# Mutational analysis of a minibinder against Rpo4

The target is DNA-directed RNA polymerase subunit Rpo4 from a *Candidatus* Bathyarchaeota archaeon.

Target sequence: MSSKINEKYPISIPEVLKILFSIGEGNLTSIQQRVLDYASKFSKVKPDDAPKLISILTSDFGVEPELAVQLVDIMPRSVEEIRTILRTGRWRLASTEIFLKILEVLDSFRLSK

Starting binder sequence: GKSLSPEEMEKLIDVMKRVNRLMFEVVMAYPDEEDEEFYKEFDKAFDKGEKIREKLEKKKEEQ

Predicted starting complex, target first:
Amino acid sequence: MSSKINEKYPISIPEVLKILFSIGEGNLTSIQQRVLDYASKFSKVKPDDAPKLISILTSDFGVEPELAVQLVDIMPRSVEEIRTILRTGRWRLASTEIFLKILEVLDSFRLSK
Amino acid sequence: GKSLSPEEMEKLIDVMKRVNRLMFEVVMAYPDEEDEEFYKEFDKAFDKGEKIREKLEKKKEEQ
Repeated sequence: MSSKINEKYPISIPEVLKILFSIGEGNLTSIQQRVLDYASKFSKVKPDDAPKLISILTSDFGVEPELAVQLVDIMPRSVEEIRTILRTGRWRLASTEIFLKILEVLDSFRLSK
Repeated sequence: GKSLSPEEMEKLIDVMKRVNRLMFEVVMAYPDEEDEEFYKEFDKAFDKGEKIREKLEKKKEEQ
């Protein structure tokens, strides 16, 4: 299986935080600091938890990686929002039950703010 | 939290796809200082994306 295709898909906001923290806030360039500010403001999942959540969405639910990143970055709060994110391909015919299960997983990782 | 309408969600998705690509370039590719087109695109898209997301998230809070 070629994993190089996955190297071009978007990175999730909490994963961005994880990378920037490993570099060190004092070592960031001006543009990296601006990214840190954005990611800190909008991250809805602990950086250390993001790989686990992405893995559950991709491996357990079969969500495509780019859509899993969107789920993690947005952290939708309703089936309706999940349906909008998962609006193409096979997800158009998916049952409400599957979206409720995805919502339950998201809720278990959600930061209160 | 509150739910966004389908239209608001689509707008958020579009904004986030563009911003996430730029974040990927910054944290994974370390753009060259001579890449003026990247920095021009970054400034425009990031400012716009941040404002749109902030507005939508604030709307969710008020409901």

All structures and binding outcomes described here are predictions, with no affinity measurements behind them.

## p.Gly1Gln + p.Val19Ile + p.Val27Tyr + p.Phe46Asp

These binder mutations are predicted to be severely damaging, and the starting design remains the incumbent. The variant cannot be placed reliably, so only the original contacts are informative. Gly1 grazes target Arg77. On the binder's first helix, Val19 meets target Tyr38 and Val27 lies against Val16, Ile19 and Leu20. Phe46, on the second helix, covers target Arg34, Val35 and Tyr38. A bulky tyrosine or a charged aspartate could disrupt this largely nonpolar surface, but neither is tested alone.

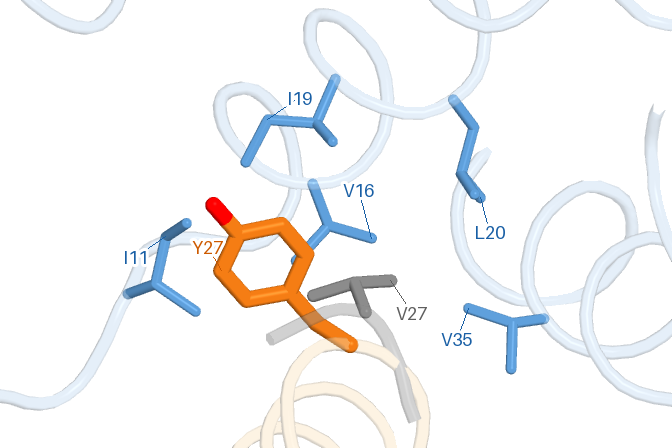
Binder p.Val27Tyr near target Val16, Ile19 and Leu20, with the old side chain gray, the new one orange and target residues blue. These views use one predicted model apiece and draw its polar contacts as dashes; the text counts only contacts that most of the models share.

## p.Lys2Phe + p.Val26Asp + p.Arg53Lys

Computed binding falls sharply with this combination, and no dependable complex emerges. In the incumbent, Lys2 only brushes target Glu81, whereas first-helix Val26 rests on Ile31, Gln32 and Val35. Second-helix Arg53 contacts target Phe42 and hydrogen-bonds to the Asp73 backbone. Burying an aspartate could be costly, as could replacing arginine with the shorter lysine.

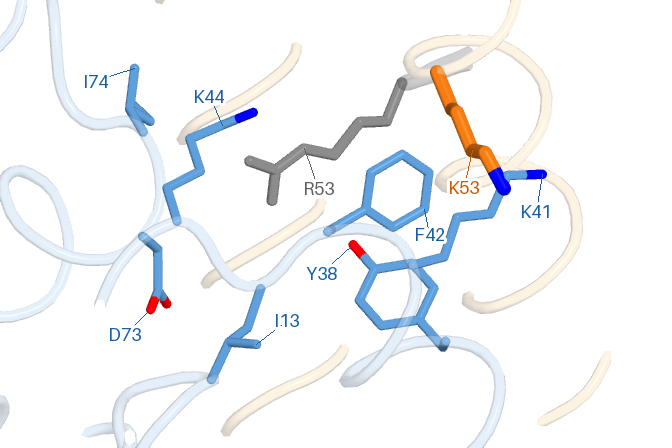
Binder p.Arg53Lys near target Tyr38, Phe42 and Asp73, with the variant superimposed on the earlier design's pose.

## p.Leu12Ile + p.Lys17Leu + p.Asn20His + p.Phe42Met

This set brings a large predicted loss and leaves the binding mode unresolved. Along the incumbent's first helix, Leu12 contacts target Ile74, Lys17 skims Gln70, and Asn20 touches Pro10 and hydrogen-bonds to Asp73. The binder's second-helix Phe42 lies over target Ile31, Arg34 and Val35. Altered side-chain shapes may spoil the fit at any of these sites.

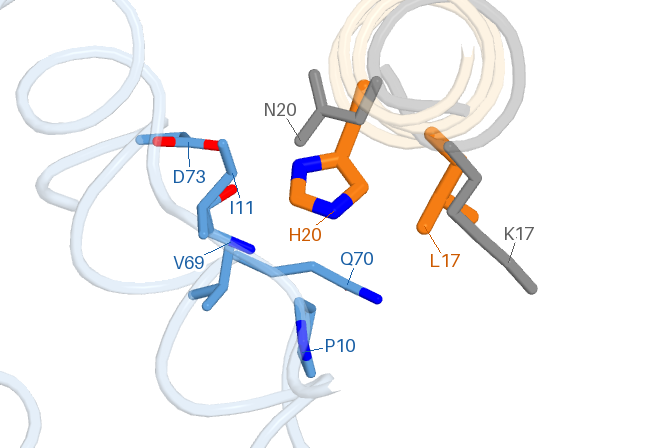
Binder p.Asn20His and p.Lys17Leu near target Pro10, Gln70 and Asp73.

## p.Phe46Leu

Predicted binding is essentially unchanged by p.Phe46Leu, and the mutation is not kept. Leucine retains contact with target Arg34 and Tyr38 but no longer reaches Val35. Binder Asp47 also loses its salt bridge to Arg34, while Lys17 settles against target Gln70. A hydrophobic side chain appears sufficient at position 46, without need for a ring.

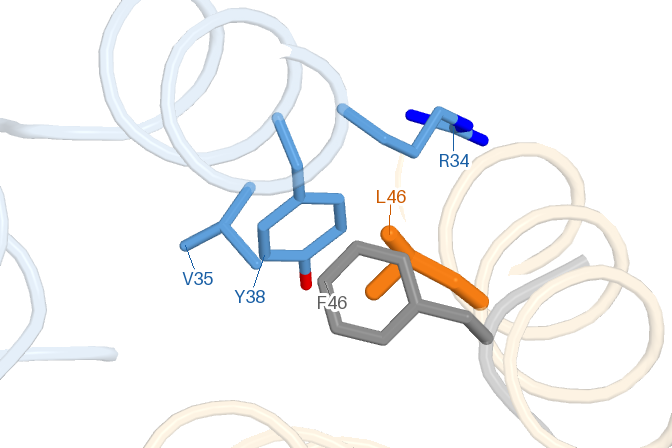
Binder p.Phe46Leu beside target Arg34, Val35 and Tyr38.

## p.Met16Asn

The p.Met16Asn mutation is predicted to be advantageous, and this variant becomes the incumbent. Methionine, in the first helix, merely lies against target Asp73, whereas asparagine keeps that contact and adds a hydrogen bond. An amide donor plausibly suits the carboxylate better than a nonpolar chain does. The gain comes despite lost packing between binder Met9 and target Ile74, and between binder Met23 and target Tyr38.

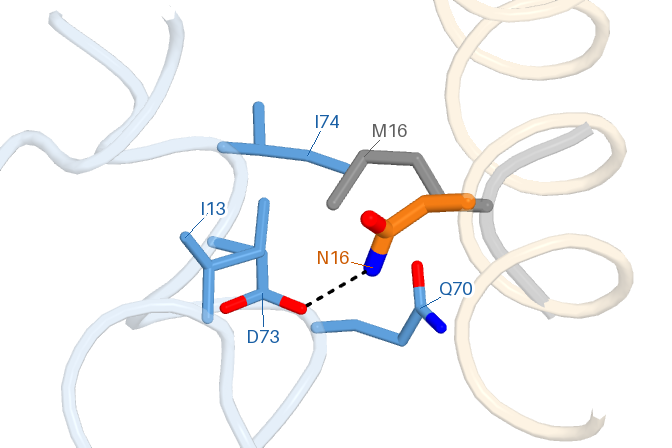
Binder p.Met16Asn near target Gln70, Asp73 and Ile74.

## p.Val19Thr

Threonine at position 19 is predicted to be tolerated, with no clear benefit, so valine stays. Similar in shape to valine, it preserves the packing against target Tyr38 and adds a hydrogen bond to it. Binder Asn16 and Asn20 also gain hydrogen bonds, to target Gln70 and Asp73 respectively, while Phe46 loses touch with target Val35. The new bonds may only repay the cost of removing polar groups from water.

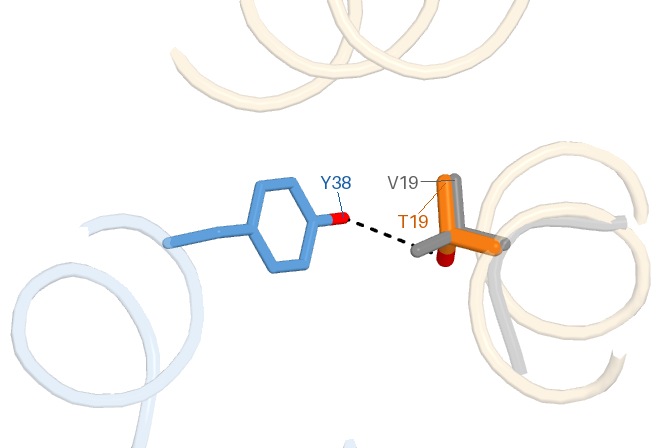
Binder p.Val19Thr beside target Tyr38.

## p.Met9Asn + p.Leu12Ile + p.Asp35Leu

Together these mutations are predicted to destabilize the complex greatly, leaving its geometry uncertain. The incumbent's first-helix Met9 spans target Glu81, Thr84 and Ile85, and Leu12 meets Ile74. Asp35, in a binder loop, has no lasting target contact. A short, polar asparagine may be a poor substitute for Met9. However, p.Leu12Ile has now appeared twice alongside a large predicted loss and is also suspect.

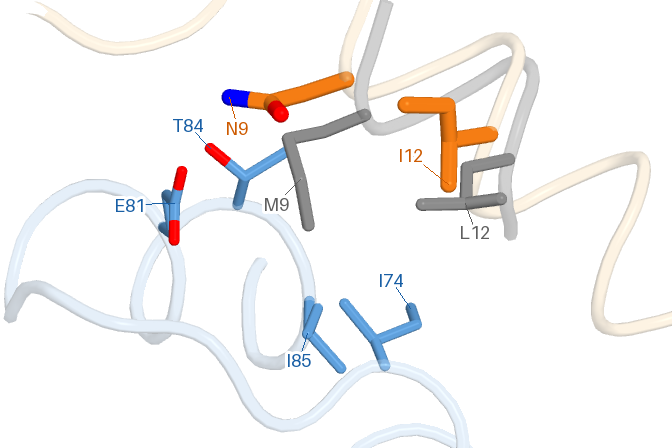
Binder p.Met9Asn and p.Leu12Ile near target Ile74, Glu81, Thr84 and Ile85.

## p.Glu10Arg + p.Val19Phe + p.Asp35Ala + p.Lys60Ile

Predicted binding is reduced in this variant. On the first helix, arginine at 10 forfeits the salt bridge to target Arg87 and only grazes Thr84, while Phe19 reaches target Ile13 as well as Tyr38. Ala35 remains outside the interface. On the second helix, Ile60 keeps contact with target Arg77 and removes a like-charge pairing, but gives up lysine's salt bridge to Glu81. The lost ion pairs or the added bulk at 19 could be responsible.

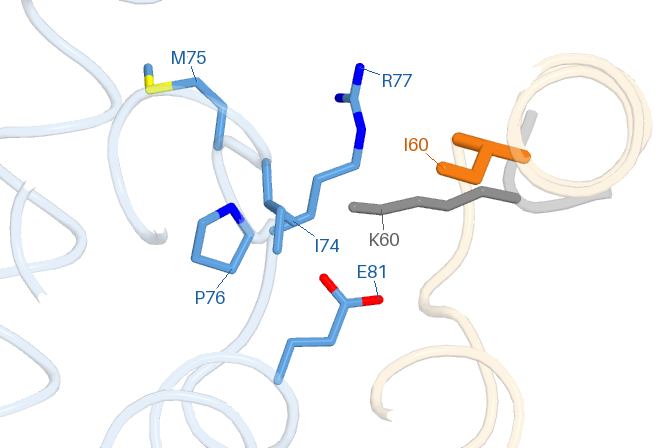
Binder p.Lys60Ile near target Arg77 and Glu81.

## p.Asn20Gln

Computed binding holds roughly steady with p.Asn20Gln, and the incumbent stands. In the incumbent, Asn20 hydrogen-bonds to the backbone of target Ile11, whereas the longer glutamine leans against that residue instead. Binder Met23 and Glu57 regain contact with target Tyr38 and Phe42, respectively. The exchange of bonding for packing appears about even.

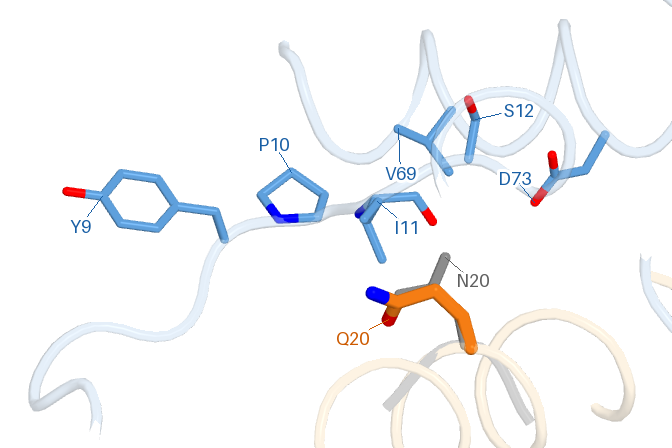
Binder p.Asn20Gln near target Pro10, Ile11 and Asp73.

## p.Glu33Leu + p.Asp47Trp + p.Glu50Trp + p.Lys60Val

This combination yields a predicted gain and becomes the incumbent. Second-helix Glu50 contacts target Tyr38 and Phe42 and pairs with Lys41, whereas Trp50 spreads across all of these and Asp37. Its broad indole ring may suit the aromatic residues and the lysine's hydrocarbon stem, although this variant does not isolate its effect.

The other mutations add no contacts of their own. Loop position 33 stays clear of the target, Trp47 abandons aspartate's salt bridge to target Arg34, and Val60 loses the bridge to Glu81 and scarcely reaches Arg77.

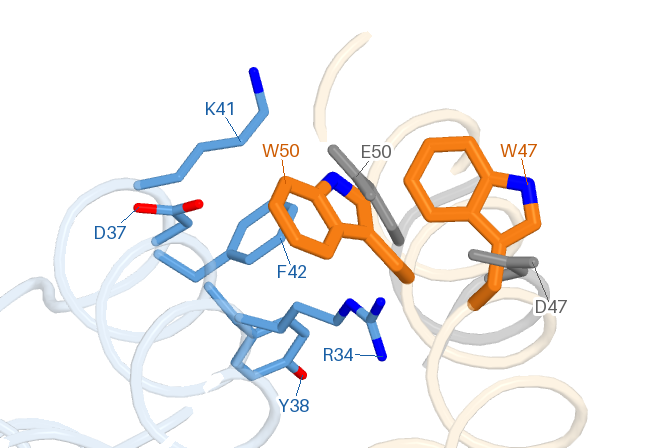
Binder p.Glu50Trp and p.Asp47Trp near target Arg34, Asp37, Tyr38, Lys41 and Phe42.

## p.Asn20Gln + p.Asp43Ser + p.Val60Trp

Computed binding goes up with these mutations, and all are carried forward. Where valine makes only a glancing contact, Trp60 lies across target Ile74, Pro76, Arg77 and Glu81. It also hydrogen-bonds to Glu81 and forms a backbone hydrogen bond with Arg77. Gln20 keeps the bond to the target's Ile11 backbone and adds packing there, but loses the bond to Asp73. Second-helix Ser43 replaces a salt bridge to target Arg34 with a hydrogen bond.

Since p.Asn20Gln alone is predicted to be neutral in an earlier background, the enlarged contact at 60 is a plausible, though unproven, source of the gain.

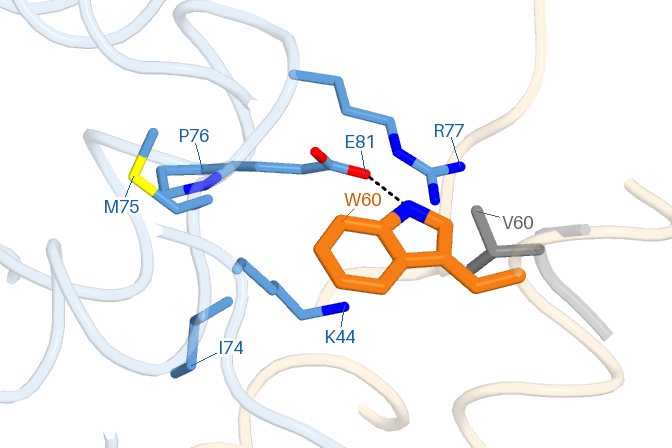
Binder p.Val60Trp near target Ile74, Pro76, Arg77 and Glu81.

## p.Trp50Glu

The reversion p.Trp50Glu is predicted to be damaging, so tryptophan stays. Glutamate restores the salt bridge to target Lys41, but its packing shrinks to Tyr38, losing Asp37, Lys41 and Phe42. Farther away, binder Met9 parts from target Ile74 and Glu10 loses its bridge to Arg87. This single mutation isolates the value of Trp50 and suggests that broad coverage matters more here than an ion pair.

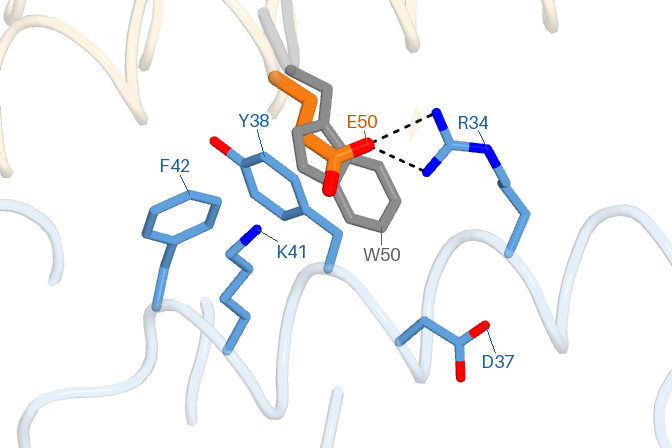
Binder p.Trp50Glu near target Asp37, Tyr38, Lys41 and Phe42.

## p.Arg21Glu + p.Glu25Asn + p.Pro31Gly + p.Glu57Ser

These mutations produce a predicted loss. First-helix positions 21 and 25 have no persistent target contact before or after. Loop residue Pro31 makes a backbone hydrogen bond with target Gln32 that is absent with glycine, and binder Val26 loses its own bond to Gln32. Second-helix Ser57 still touches target Phe42 but lacks glutamate's salt bridge to Lys44. A more flexible loop and the missing charge may both contribute.

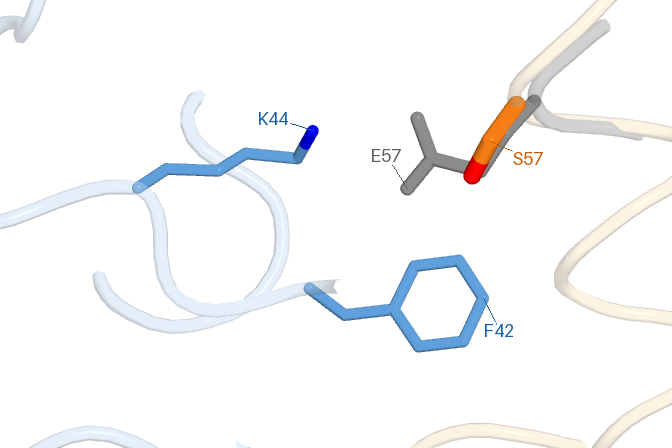
Binder p.Glu57Ser beside target Phe42 and Lys44.

## p.Ser3Gln + p.Tyr39Gln + p.Trp50Glu

Computed binding goes down with this set. In the binder's N-terminal loop, Gln3 trades serine's packing on target Glu81 for fleeting contacts with Ser78, Glu80 and Glu81. Second-helix Gln39 still meets target Ile31, as tyrosine does. Glu50 retains only target Tyr38, here without a salt bridge. Removing Trp50 could suffice to explain the outcome, leaving the effects of the glutamines unclear.

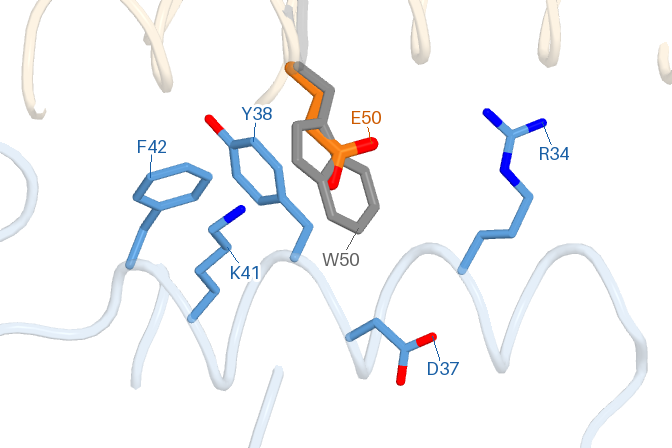
Binder p.Trp50Glu with target Arg34, Asp37, Tyr38, Lys41 and Phe42.

## p.Ser3Gln + p.Lys44Glu + p.Trp50Glu

This variant is predicted to destabilize the complex. Gln3 now contacts target Ser78 as well as Glu81, while second-helix position 44 stays off the interface with either charge. Glu50 pairs with target Lys41 but again packs only against Tyr38, and binder Arg53 loses its hydrogen bond to that tyrosine. The reduced coverage at 50 remains the simplest explanation.

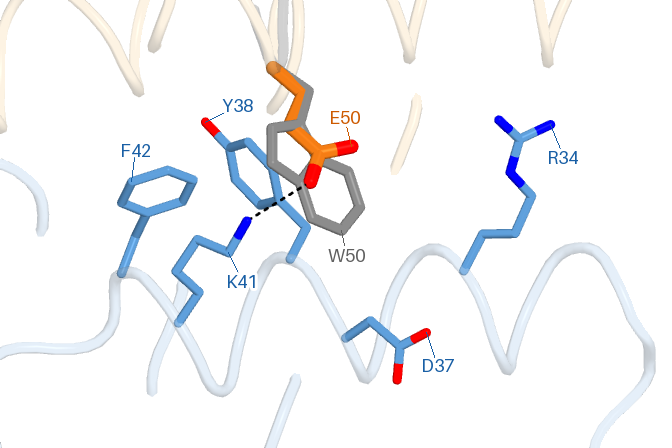
Binder p.Trp50Glu among target Asp37, Tyr38, Lys41 and Phe42.

## p.Leu4Glu + p.Met23Arg + p.Glu54Asp + p.Glu61Asp

Predicted binding is greatly reduced by this combination. Loop residue Leu4 has a backbone hydrogen bond with target Glu81, whereas Glu4 loses it and places like charges together. First-helix Met23 nestles against target Val16, Val35 and Tyr38. Arginine leaves the latter two, contacting Ile13 and Val16, bonding to the Ile11 backbone and pairing with Asp73. Asp54, on the second helix, preserves the bridge to target Lys41, but Asp61 loses the one to Arg77. Repulsion and a charge in a hydrophobic site probably outweigh the new polar contacts.

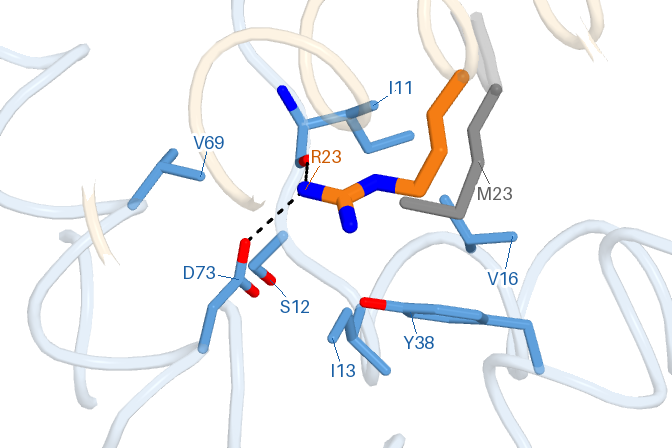
Binder p.Met23Arg near target Ile11, Ile13, Val16, Tyr38 and Asp73.

## Final design and the preferences of Rpo4

The best design overall is the variant produced by p.Asn20Gln + p.Asp43Ser + p.Val60Trp. Relative to the start it carries p.Met16Asn + p.Asn20Gln + p.Glu33Leu + p.Asp43Ser + p.Asp47Trp + p.Glu50Trp + p.Lys60Trp. Its predicted binding is greatly improved, and its interface is modelled with confidence.

Final binder sequence: GKSLSPEEMEKLIDVNKRVQRLMFEVVMAYPDLEDEEFYKEFSKAFWKGWKIREKLEKKWEEQ

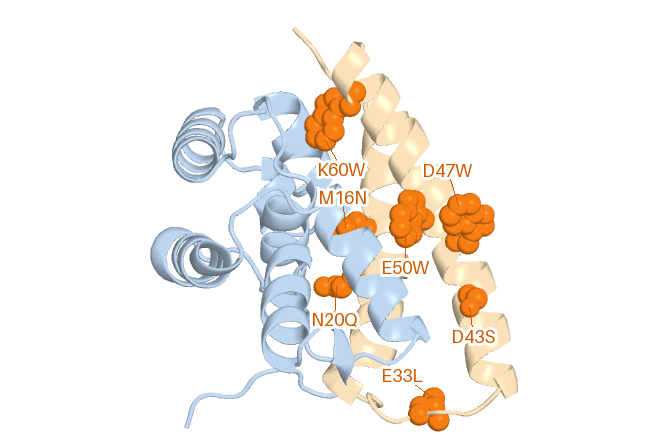
The final complex, with the target pale blue, the binder pale orange and side chains that differ from the start as orange spheres.

The predictions favor a hydrophobic core in which binder Met23, Val26, Val27 and Phe46 cover target Val16, Ile19, Leu20, Ile31, Val35 and Tyr38. Binder Met9, Leu12 and Ile13 form another patch against target Ile74, Thr84 and Ile85. Leucine is tolerated at 46, threonine at 19 and either amide at 20.

The clearest computed preferences, each isolated by a single mutation, are asparagine at binder position 16, facing target Asp73, and tryptophan at 50, covering target Tyr38, Lys41 and Phe42. Tryptophan at 60, against target Ile74, Pro76, Arg77 and Glu81, is favored on less direct evidence. Around the rim, binder glutamates 10, 54, 57 and 61 complement target Arg87, Lys41, Lys44 and Arg77, respectively.

The predictions argue against trading Trp50 for a salt bridge. More tentatively, because these changes occur only in combinations, they disfavor charges in the core, added bulk at 19 or 27, isoleucine at 12, glycine at 31 and an acidic residue at 4, beside target Glu81.